Tuning a nanobody against a Post-SET domain-containing protein

The target was a Post-SET domain-containing protein from Actinomycetota, possibly a single domain of it. Its site centered on a helix that mixes hydrophobic and acidic side chains, with strand residues nearby.

Target sequence: MGAREERLGANEALFREVNEHVAEVAEQFIAGESPMEFSCECGDGACVEKIAMTVDEYEAVRAKATQFAVVPGHEVPDIERVVERHPNYLVIEKQDPDAEEVARETDPRT

Starting nanobody sequence: QVQLVESGGGSVQAGGSLRLSCAASGKTGSIAVMGWFRQAPGKEREGVAALVVLIGQTYYADSVKGRFTVSLDNAKNTVYLQMNSLKPEDTALYYCAAKIFRGGRGRVGKDWDYWGQGTQVTVSA

The predicted pose of the binder on its target:
């Protein structure tokens, strides 16, 4: 089990949980499908970048435990691949077994 | 493990201002979101404003945007709701609430984990 993969996974899980709270708060307070700001879910614990997504777009990413939304250039190619490209964000999917395990273990929807 | 105590409610004439406070104590490091809700007699409780603690992001119901401001004093673990340009329809019992981090253990859902007792705000015409 790689320590780097665990550290990256822990940071990504933190921001994924933040974004789950953002999505739930937005649904309770804001009607409609307007874009809103979500946190970049990259492995950099110091990242403060934001991604404009609708709640529906974010929900699509969250439907898979091993997918994350990141700012372009924040992906880690040796342990994940880009599965969608959008002008302001990428959807990445973990493909390294250690990274997949962390992503599944910290899935806020299970 | 978290206690929330609201204060600052009262009576005010339309056009006036009030500032509500919600002091958090206990395991405050676990708080992910602080929020304000209100409930008028005979109506459902509704969200008013929320602040996501880690990132400082705020959200407001359409009915209060531009008039209410939520803020956080991290040193005091206290969230404020500044209410300006108050209207009679703002009359309600106002509640502070908190959602906690699950730390990757457990589902993040719609429920708020801790609630205060509420503070009454009455706005007369």
């Amino acid at each position: 089990m790689g320590a780097r993969e665990e550290r990256l996974g822990a940071n990504e899980a933190l921001f994924r949980e933040v974004n789950e709270h953002v999505a739930e708060v937005a649904e309770q307070f804001i009607a409609g499908e307007s874009p809103m700001e979500f946190s970049c879910e990259c492995g950099d614990g110091a990242c403060v970048e934001k991604i404009a997504m609708t709640v529906d777009e974010y929900e699509a990413v969250r439907a898979k435990a091993t997918q994350f939304a990141v700012v372009p250039g924040h992906e880690v190619p040796d342990i994940e691949r880009v599965v969608e490209r959008h002008p302001n964000y990428l959807v990445i999917e973990k493909q390294d077994p250690d990274a997949e395990e962390v992503a599944r273990e910290t899935d806020p929807r299970t | 493990q978290v206690q929330l105590v609201e204060s600052g409610g009262g009576s005010v004439q339309a056009g006036g201002s009030l500032r509500l406070s919600c002091a958090a104590s206990g395991k405050t490091g676990s708080i992910a979101v602080m929020g304000w809700f209100r409930q008028a007699p005979g109506k459902e409780r509704e969200g008013v404003a929320a602040l996501v603690v880690l990132i400082g992001q705020t959200y407001y119901a359409d009915s209060v945007k531009g008039r209410f401001t939520v803020s956080l004093d991290n040193a005091k673990n206290t969230v404020y709701l500044q209410m300006n340009s108050l209207k009679p329809e703002d009359t309600a019992l106002y509640y502070c609430a908190a959602k906690i981090f699950r730390g990757g253990r457990g589902r993040v859902g719609k429920d708020w984990d801790y609630w205060g007792q509420g503070t009454q705000v009455t706005v007369s015409a």

Residues are numbered sequentially along each chain, not by an antibody scheme. All structures and binding effects were computed, not measured.

The nanobody's three binding loops all met the helix. CDR1 lay against target His21 and Val25, CDR2 covered Leu14, Val18 and Val22, and CDR3 made contacts from Leu14 to Gln28. Each trial altered the best design so far, called the template, and was compared with it.

The first trial combined Val33Ala in CDR1 with Val108Ile in CDR3, and predicted affinity was about the same. Binder Val33 had rested on target His21 and Val25, whereas alanine only grazed Val25. Isoleucine kept valine's contacts with target Glu17, Glu20 and His21 and added packing against Pro108. CDR2 gained some contacts and lost others, so the effects may have cancelled. The template was unchanged.

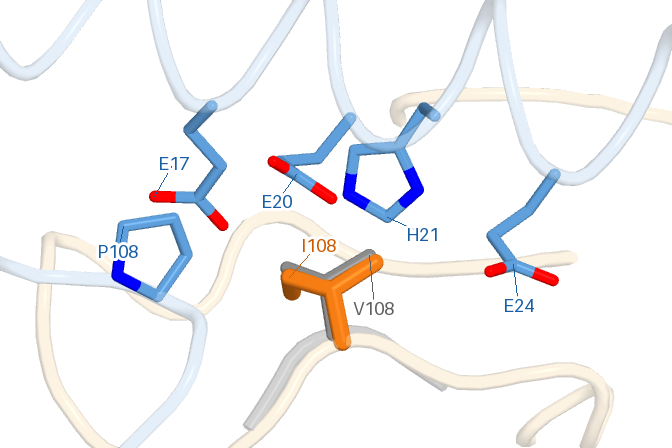
Val108Ile beside target Glu17, Glu20, His21 and Pro108, with the old side chain gray, the new one orange and target residues blue. Here and below, any dashes link polar atoms that lie close in one sampled model; only those that persist from model to model count as bonds in the text.

Arg102Lys and Gly104Lys, both in CDR3, left predicted affinity roughly level. Binder position 102 held target Glu17 through its backbone, which lysine did too. Lys104 traded glycine's backbone hydrogen bond to Glu17 for a salt bridge with target Glu105 and contact with Thr106. That looked like an even exchange, and neither substitution was kept.

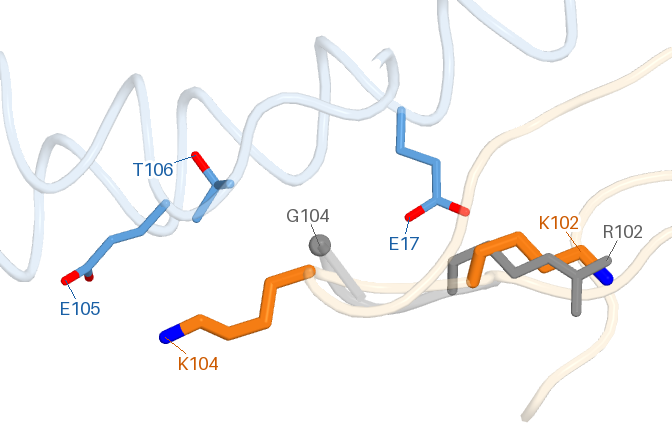
Gly104Lys and Arg102Lys with target Glu17, Glu105 and Thr106.

Next came Gly29Tyr in CDR1 and Ile100Val in CDR3, which made little difference to the prediction. Binder position 29 had no lasting contact as either residue, and position 100 only brushed target Glu17 and His21 before and after. The starting design remained the template.

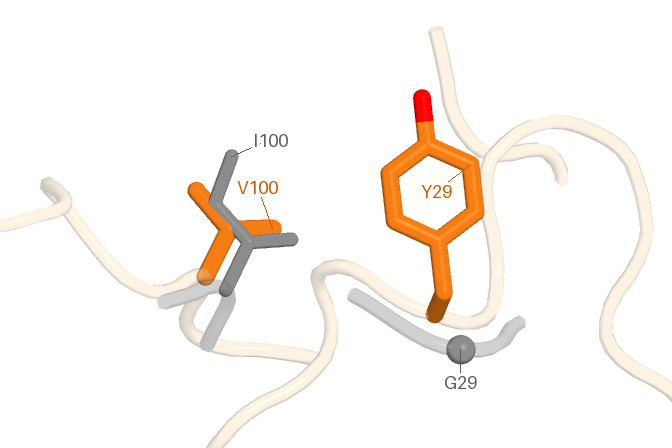
Ile100Val and Gly29Tyr, with no target residue near enough to draw.

With Gly56Asp and Gln57Asn in CDR2, predicted affinity increased. Binder Gln57 had hardly reached target Glu37, but Asn57 hydrogen-bonded to both Glu37 and Lys50 on the target's strands. Asparagine carries the same amide on a shorter arm, which probably placed its donor and acceptor better. Position 56 made no stable contact either way, though its contribution could not be separated. Both substitutions entered the template.

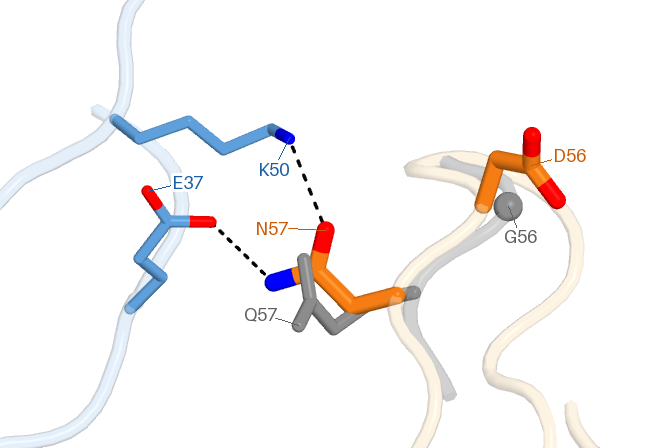
Gln57Asn and Gly56Asp with target Glu37 and Lys50.

The pairing of Asn57His in CDR2 and Arg102Tyr in CDR3 came out behind in the prediction. Histidine lay against target Glu37 and Lys50 but hydrogen-bonded only to the lysine. Tyr102 preserved the backbone bond to target Glu17, and binder Ile100 gained one to His21. The missing bond to Glu37 was a plausible cost, and the pair was dropped.

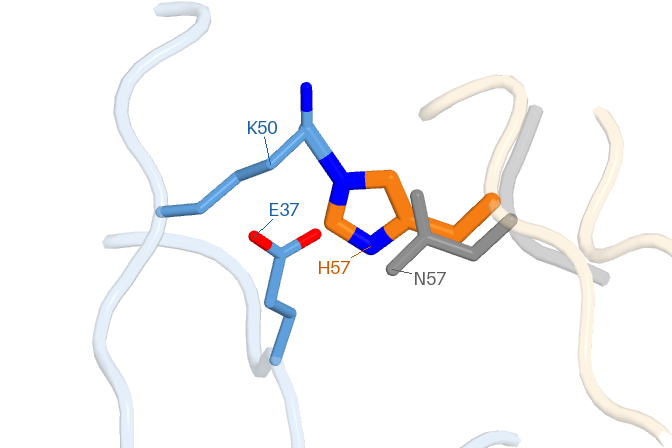
Asn57His with target Glu37 and Lys50.

Ile55Gln in CDR2 and Gly104His in CDR3 were expected to leave affinity much as it was. The polar glutamine gave up hydrophobic contact with target Val18 and settled against Ser39 and Lys50, retaining a backbone bond to the latter. His104 touched target Thr106 instead of bonding to Glu17. Contacts had moved without an evident net gain, and the template stood.

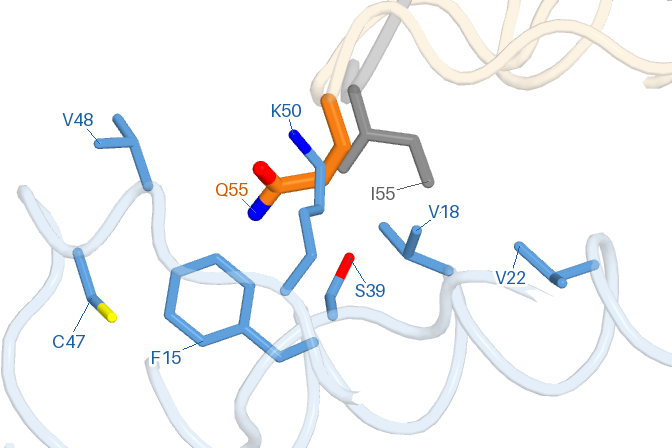
Ile55Gln among target Phe15, Val18, Val22, Ser39 and Lys50.

When Val33His in CDR1 was tried with Phe101Val in CDR3, predicted affinity decreased. The binder's Phe101 ring had spanned target Leu14, Glu17 and Val18, while the smaller valine scarcely reached Glu17. His33 kept target His21 but lost Val25, and binder Leu54 and Val108 also shed helix contacts. New contacts, including a salt bridge from binder Arg105 to target Glu105, apparently could not repay the lost packing. Neither substitution was retained.

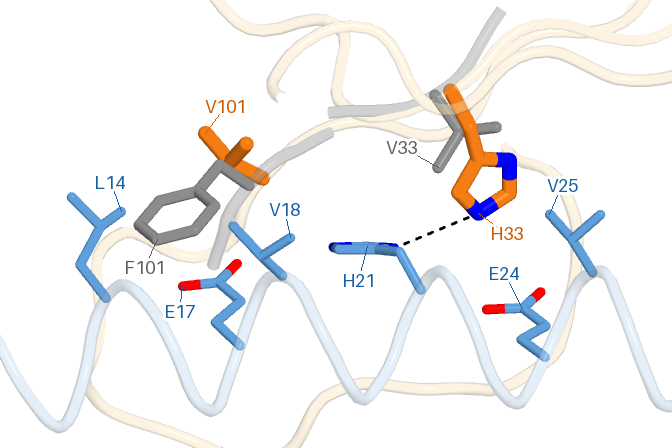
Val33His and Phe101Val with target Leu14, Glu17, Val18, His21 and Val25.

Arg107Gly and Gly109His, both in CDR3, were expected to reduce affinity. Binder Arg107 had hydrogen-bonded to the backbone of target Arg109. In the variant, binder Gly106 and Gly107 bonded to the backbone of target Pro108, while binder Val108 lost Glu17 and His21, suggesting that the loop had drifted from the helix toward the target's tail. His109, like glycine, only skimmed target Glu24. The pair was set aside.

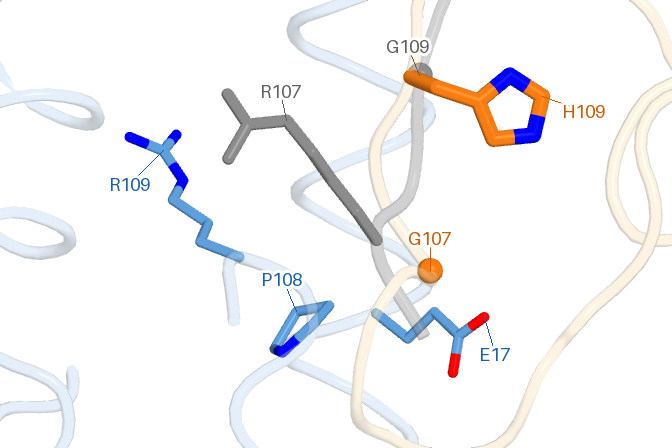
Arg107Gly and Gly109His with target Glu17, Pro108 and Arg109.

The trial of Tyr59Leu in CDR2 and Arg102Val in CDR3 came out ahead in the prediction. Leucine surrendered tyrosine's hydrogen bond to the backbone of target Glu37, but kept Val25, Ile30 and Met36 and added Ala26. A compact aliphatic side chain may have suited this hydrophobic patch better. Val102 maintained the backbone bond to target Glu17 and could also have contributed. Both were carried forward.

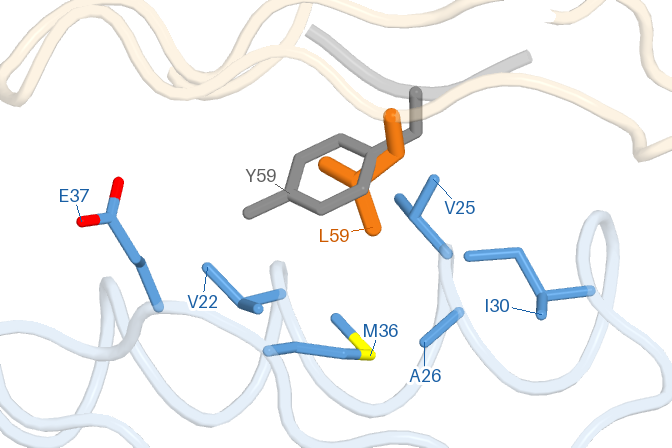
Tyr59Leu with target Val25, Ala26, Ile30, Met36 and Glu37.

For Asp56Gly in CDR2 together with Gly103Phe in CDR3, predicted affinity was lower. The contacts did not explain why: binder position 56 still grazed target Lys50, and position 103 still bonded to Glu17 through its backbone. A weak attraction between aspartate and lysine may have been lost, or the loop may have needed glycine's flexibility at 103. The template kept Asp56 and Gly103.

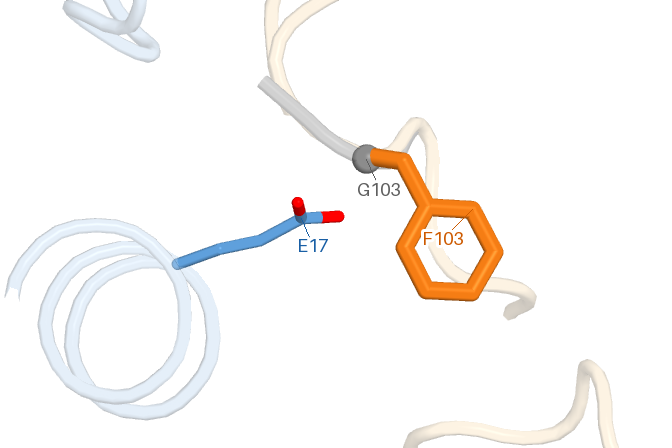
Gly103Phe beside target Glu17.

Introducing Arg107Phe and Gly109Val into CDR3 decreased predicted affinity. Phenylalanine leaned on target Pro108, but its ring could not replace arginine's hydrogen bond to the backbone of target Arg109. Binder Val109 remained at the fringe of target Glu24. Losses elsewhere probably mattered too: binder Asn57 no longer bonded to Lys50, and binder Val108 lost both its Glu17 contact and its backbone bond to Pro108. These substitutions were discarded.

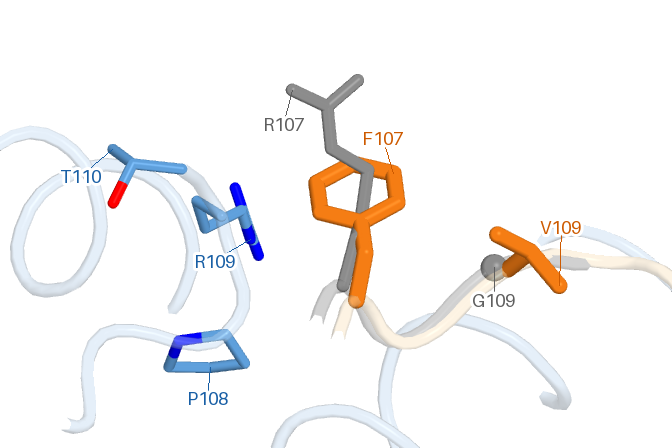
Arg107Phe and Gly109Val with target Pro108, Arg109 and Thr110.

Val108Ile with Lys110Arg, both in CDR3, came out behind in the prediction. Arginine kept the backbone bond to target Gln28 and added several interactions, including a salt bridge to Glu24. Isoleucine lost packing against target Pro108 but otherwise matched valine. The contacts offered no clear explanation, a reminder that a new salt bridge does not guarantee a gain. The template did not change.

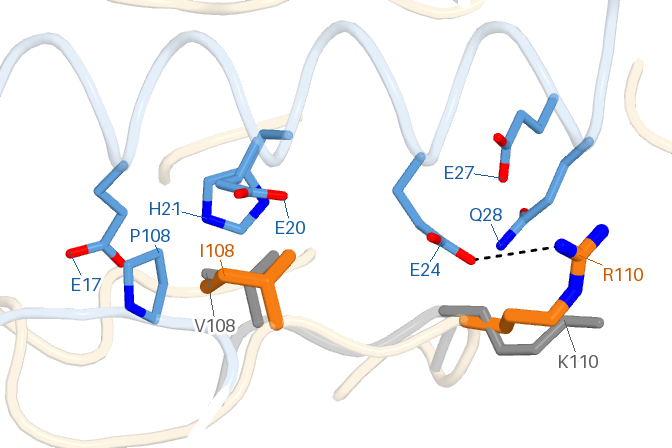
Val108Ile and Lys110Arg with target Glu20, His21, Glu24, Gln28 and Pro108.

The CDR3 substitutions Arg105Gly and Gly109Arg were expected to enhance affinity. Binder Arg105 had lacked a stable partner, whereas Gly105 formed a backbone-to-backbone hydrogen bond with target Thr106, perhaps because glycine let the loop approach more closely. The binder's new Arg109 only brushed target Glu24, though its charge may have suited that acidic surface. Binder Lys110 gained contact with Glu24, while Val108 lost Glu17 and its bond to target Pro108. Both substitutions joined the template.

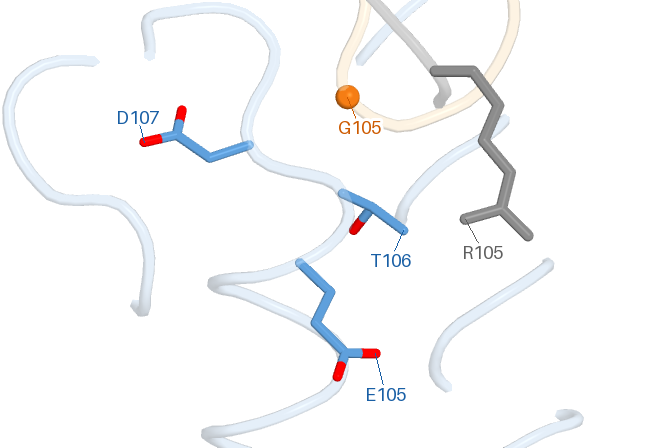
Arg105Gly with target Glu105, Thr106 and Asp107.

With Phe101Leu and Val108Ile in CDR3, predicted affinity decreased sharply. Leucine, though hydrophobic, lost the ring's contacts with target Leu14 and Val18 and hardly met Glu17. Ile108 stayed on the helix, exchanging target Glu24 for Glu17. As with valine at 101, the uncovered hydrophobic patch was the likelier cause, although isoleucine may have shared the blame. Neither was adopted.

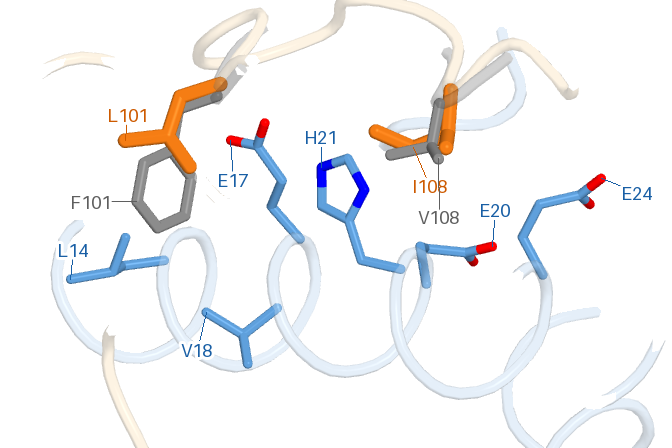
Val108Ile and Phe101Leu with target Leu14, Glu17, Val18, His21 and Glu24.

Arg107Met and Arg109Lys in the binder's CDR3 came out far behind in the prediction. Both positions were marginal before and after, 107 near target Pro108 and 109 near Glu24. Binder Val108 regained target Glu17, but Gly105 lost its bond to Thr106. That hinted at a change in loop shape, though the contacts hardly accounted for so large a drop. Both arginines stayed.

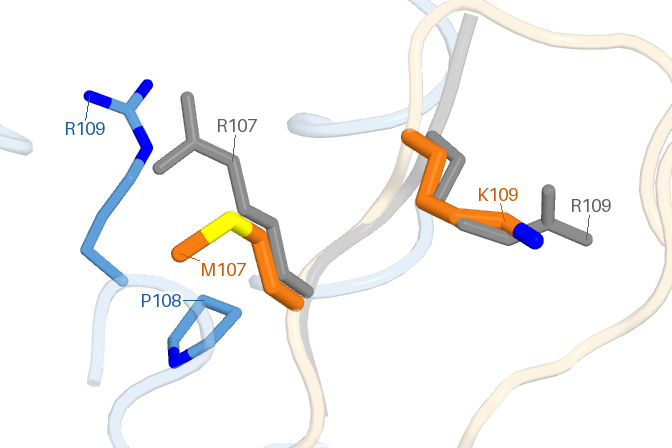
Binder Arg107Met and Arg109Lys with target Pro108 and Arg109.

After Val102Arg and Gly105Lys in CDR3, predicted affinity was lower. Arg102 kept the backbone bond to target Glu17 and added packing there, and binder Gly104 also bonded to it. Lys105, however, lost the bond to target Thr106 and found no lasting partner, much like the original arginine. That loss may have outweighed the gains, and the pair was not kept.

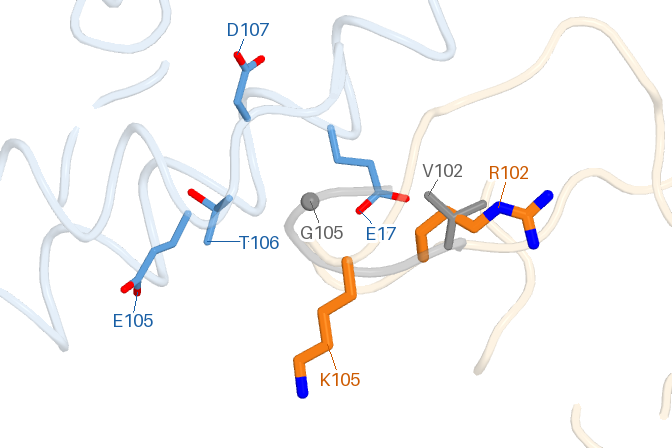
Val102Arg and Gly105Lys with target Glu17, Glu105, Thr106 and Asp107.

The best design overall carried Gly56Asp, Gln57Asn, Tyr59Leu, Arg102Val, Arg105Gly and Gly109Arg. Its predicted affinity was far higher than that of the starting nanobody, and its interface was modelled with confidence.

Final sequence: QVQLVESGGGSVQAGGSLRLSCAASGKTGSIAVMGWFRQAPGKEREGVAALVVLIDNTLYADSVKGRFTVSLDNAKNTVYLQMNSLKPEDTALYYCAAKIFVGGGGRVRKDWDYWGQGTQVTVSA

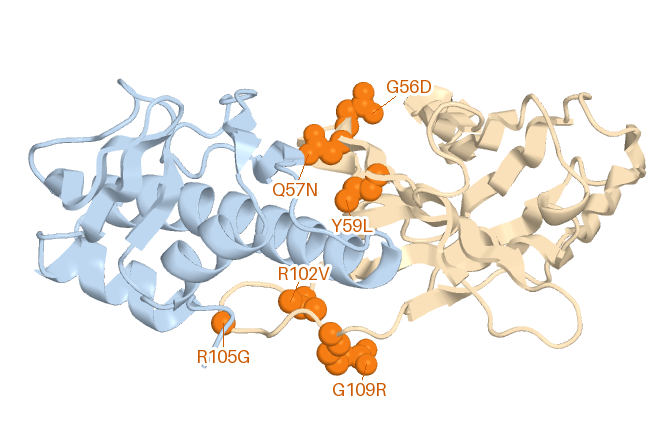
The final complex, with the target pale blue, the binder pale orange and the substituted side chains as orange spheres.

Against this target, the predictions favored hydrophobic cover along the helix, with hydrogen bonds at its edges. Binder Phe101 and Leu54 covered target Leu14 and Val18, binder Val33 and Val108 met His21, and binder Phe37, Ala50 and Trp112 gathered around Phe29. In CDR2, the preferred design had a short amide at 57 for target Glu37 and Lys50, aspartate beside it at 56, and leucine at 59 for target Ala26 and Met36. In CDR3, the backbone did much of the polar work, with Val102 and Gly103 holding target Glu17 and Gly105 reaching Thr106. Arginine was preferred at binder positions 107 and 109, and lysine at 110.

Because substitutions came in pairs, these individual preferences remained inferences. The predictions argued against swapping the aromatic ring at binder position 101 for a smaller aliphatic group, replacing Arg107, or putting large side chains at 103 and 105. Isoleucine at 108 never featured in an improvement, and neither did a new salt bridge to target Glu24 or Glu105.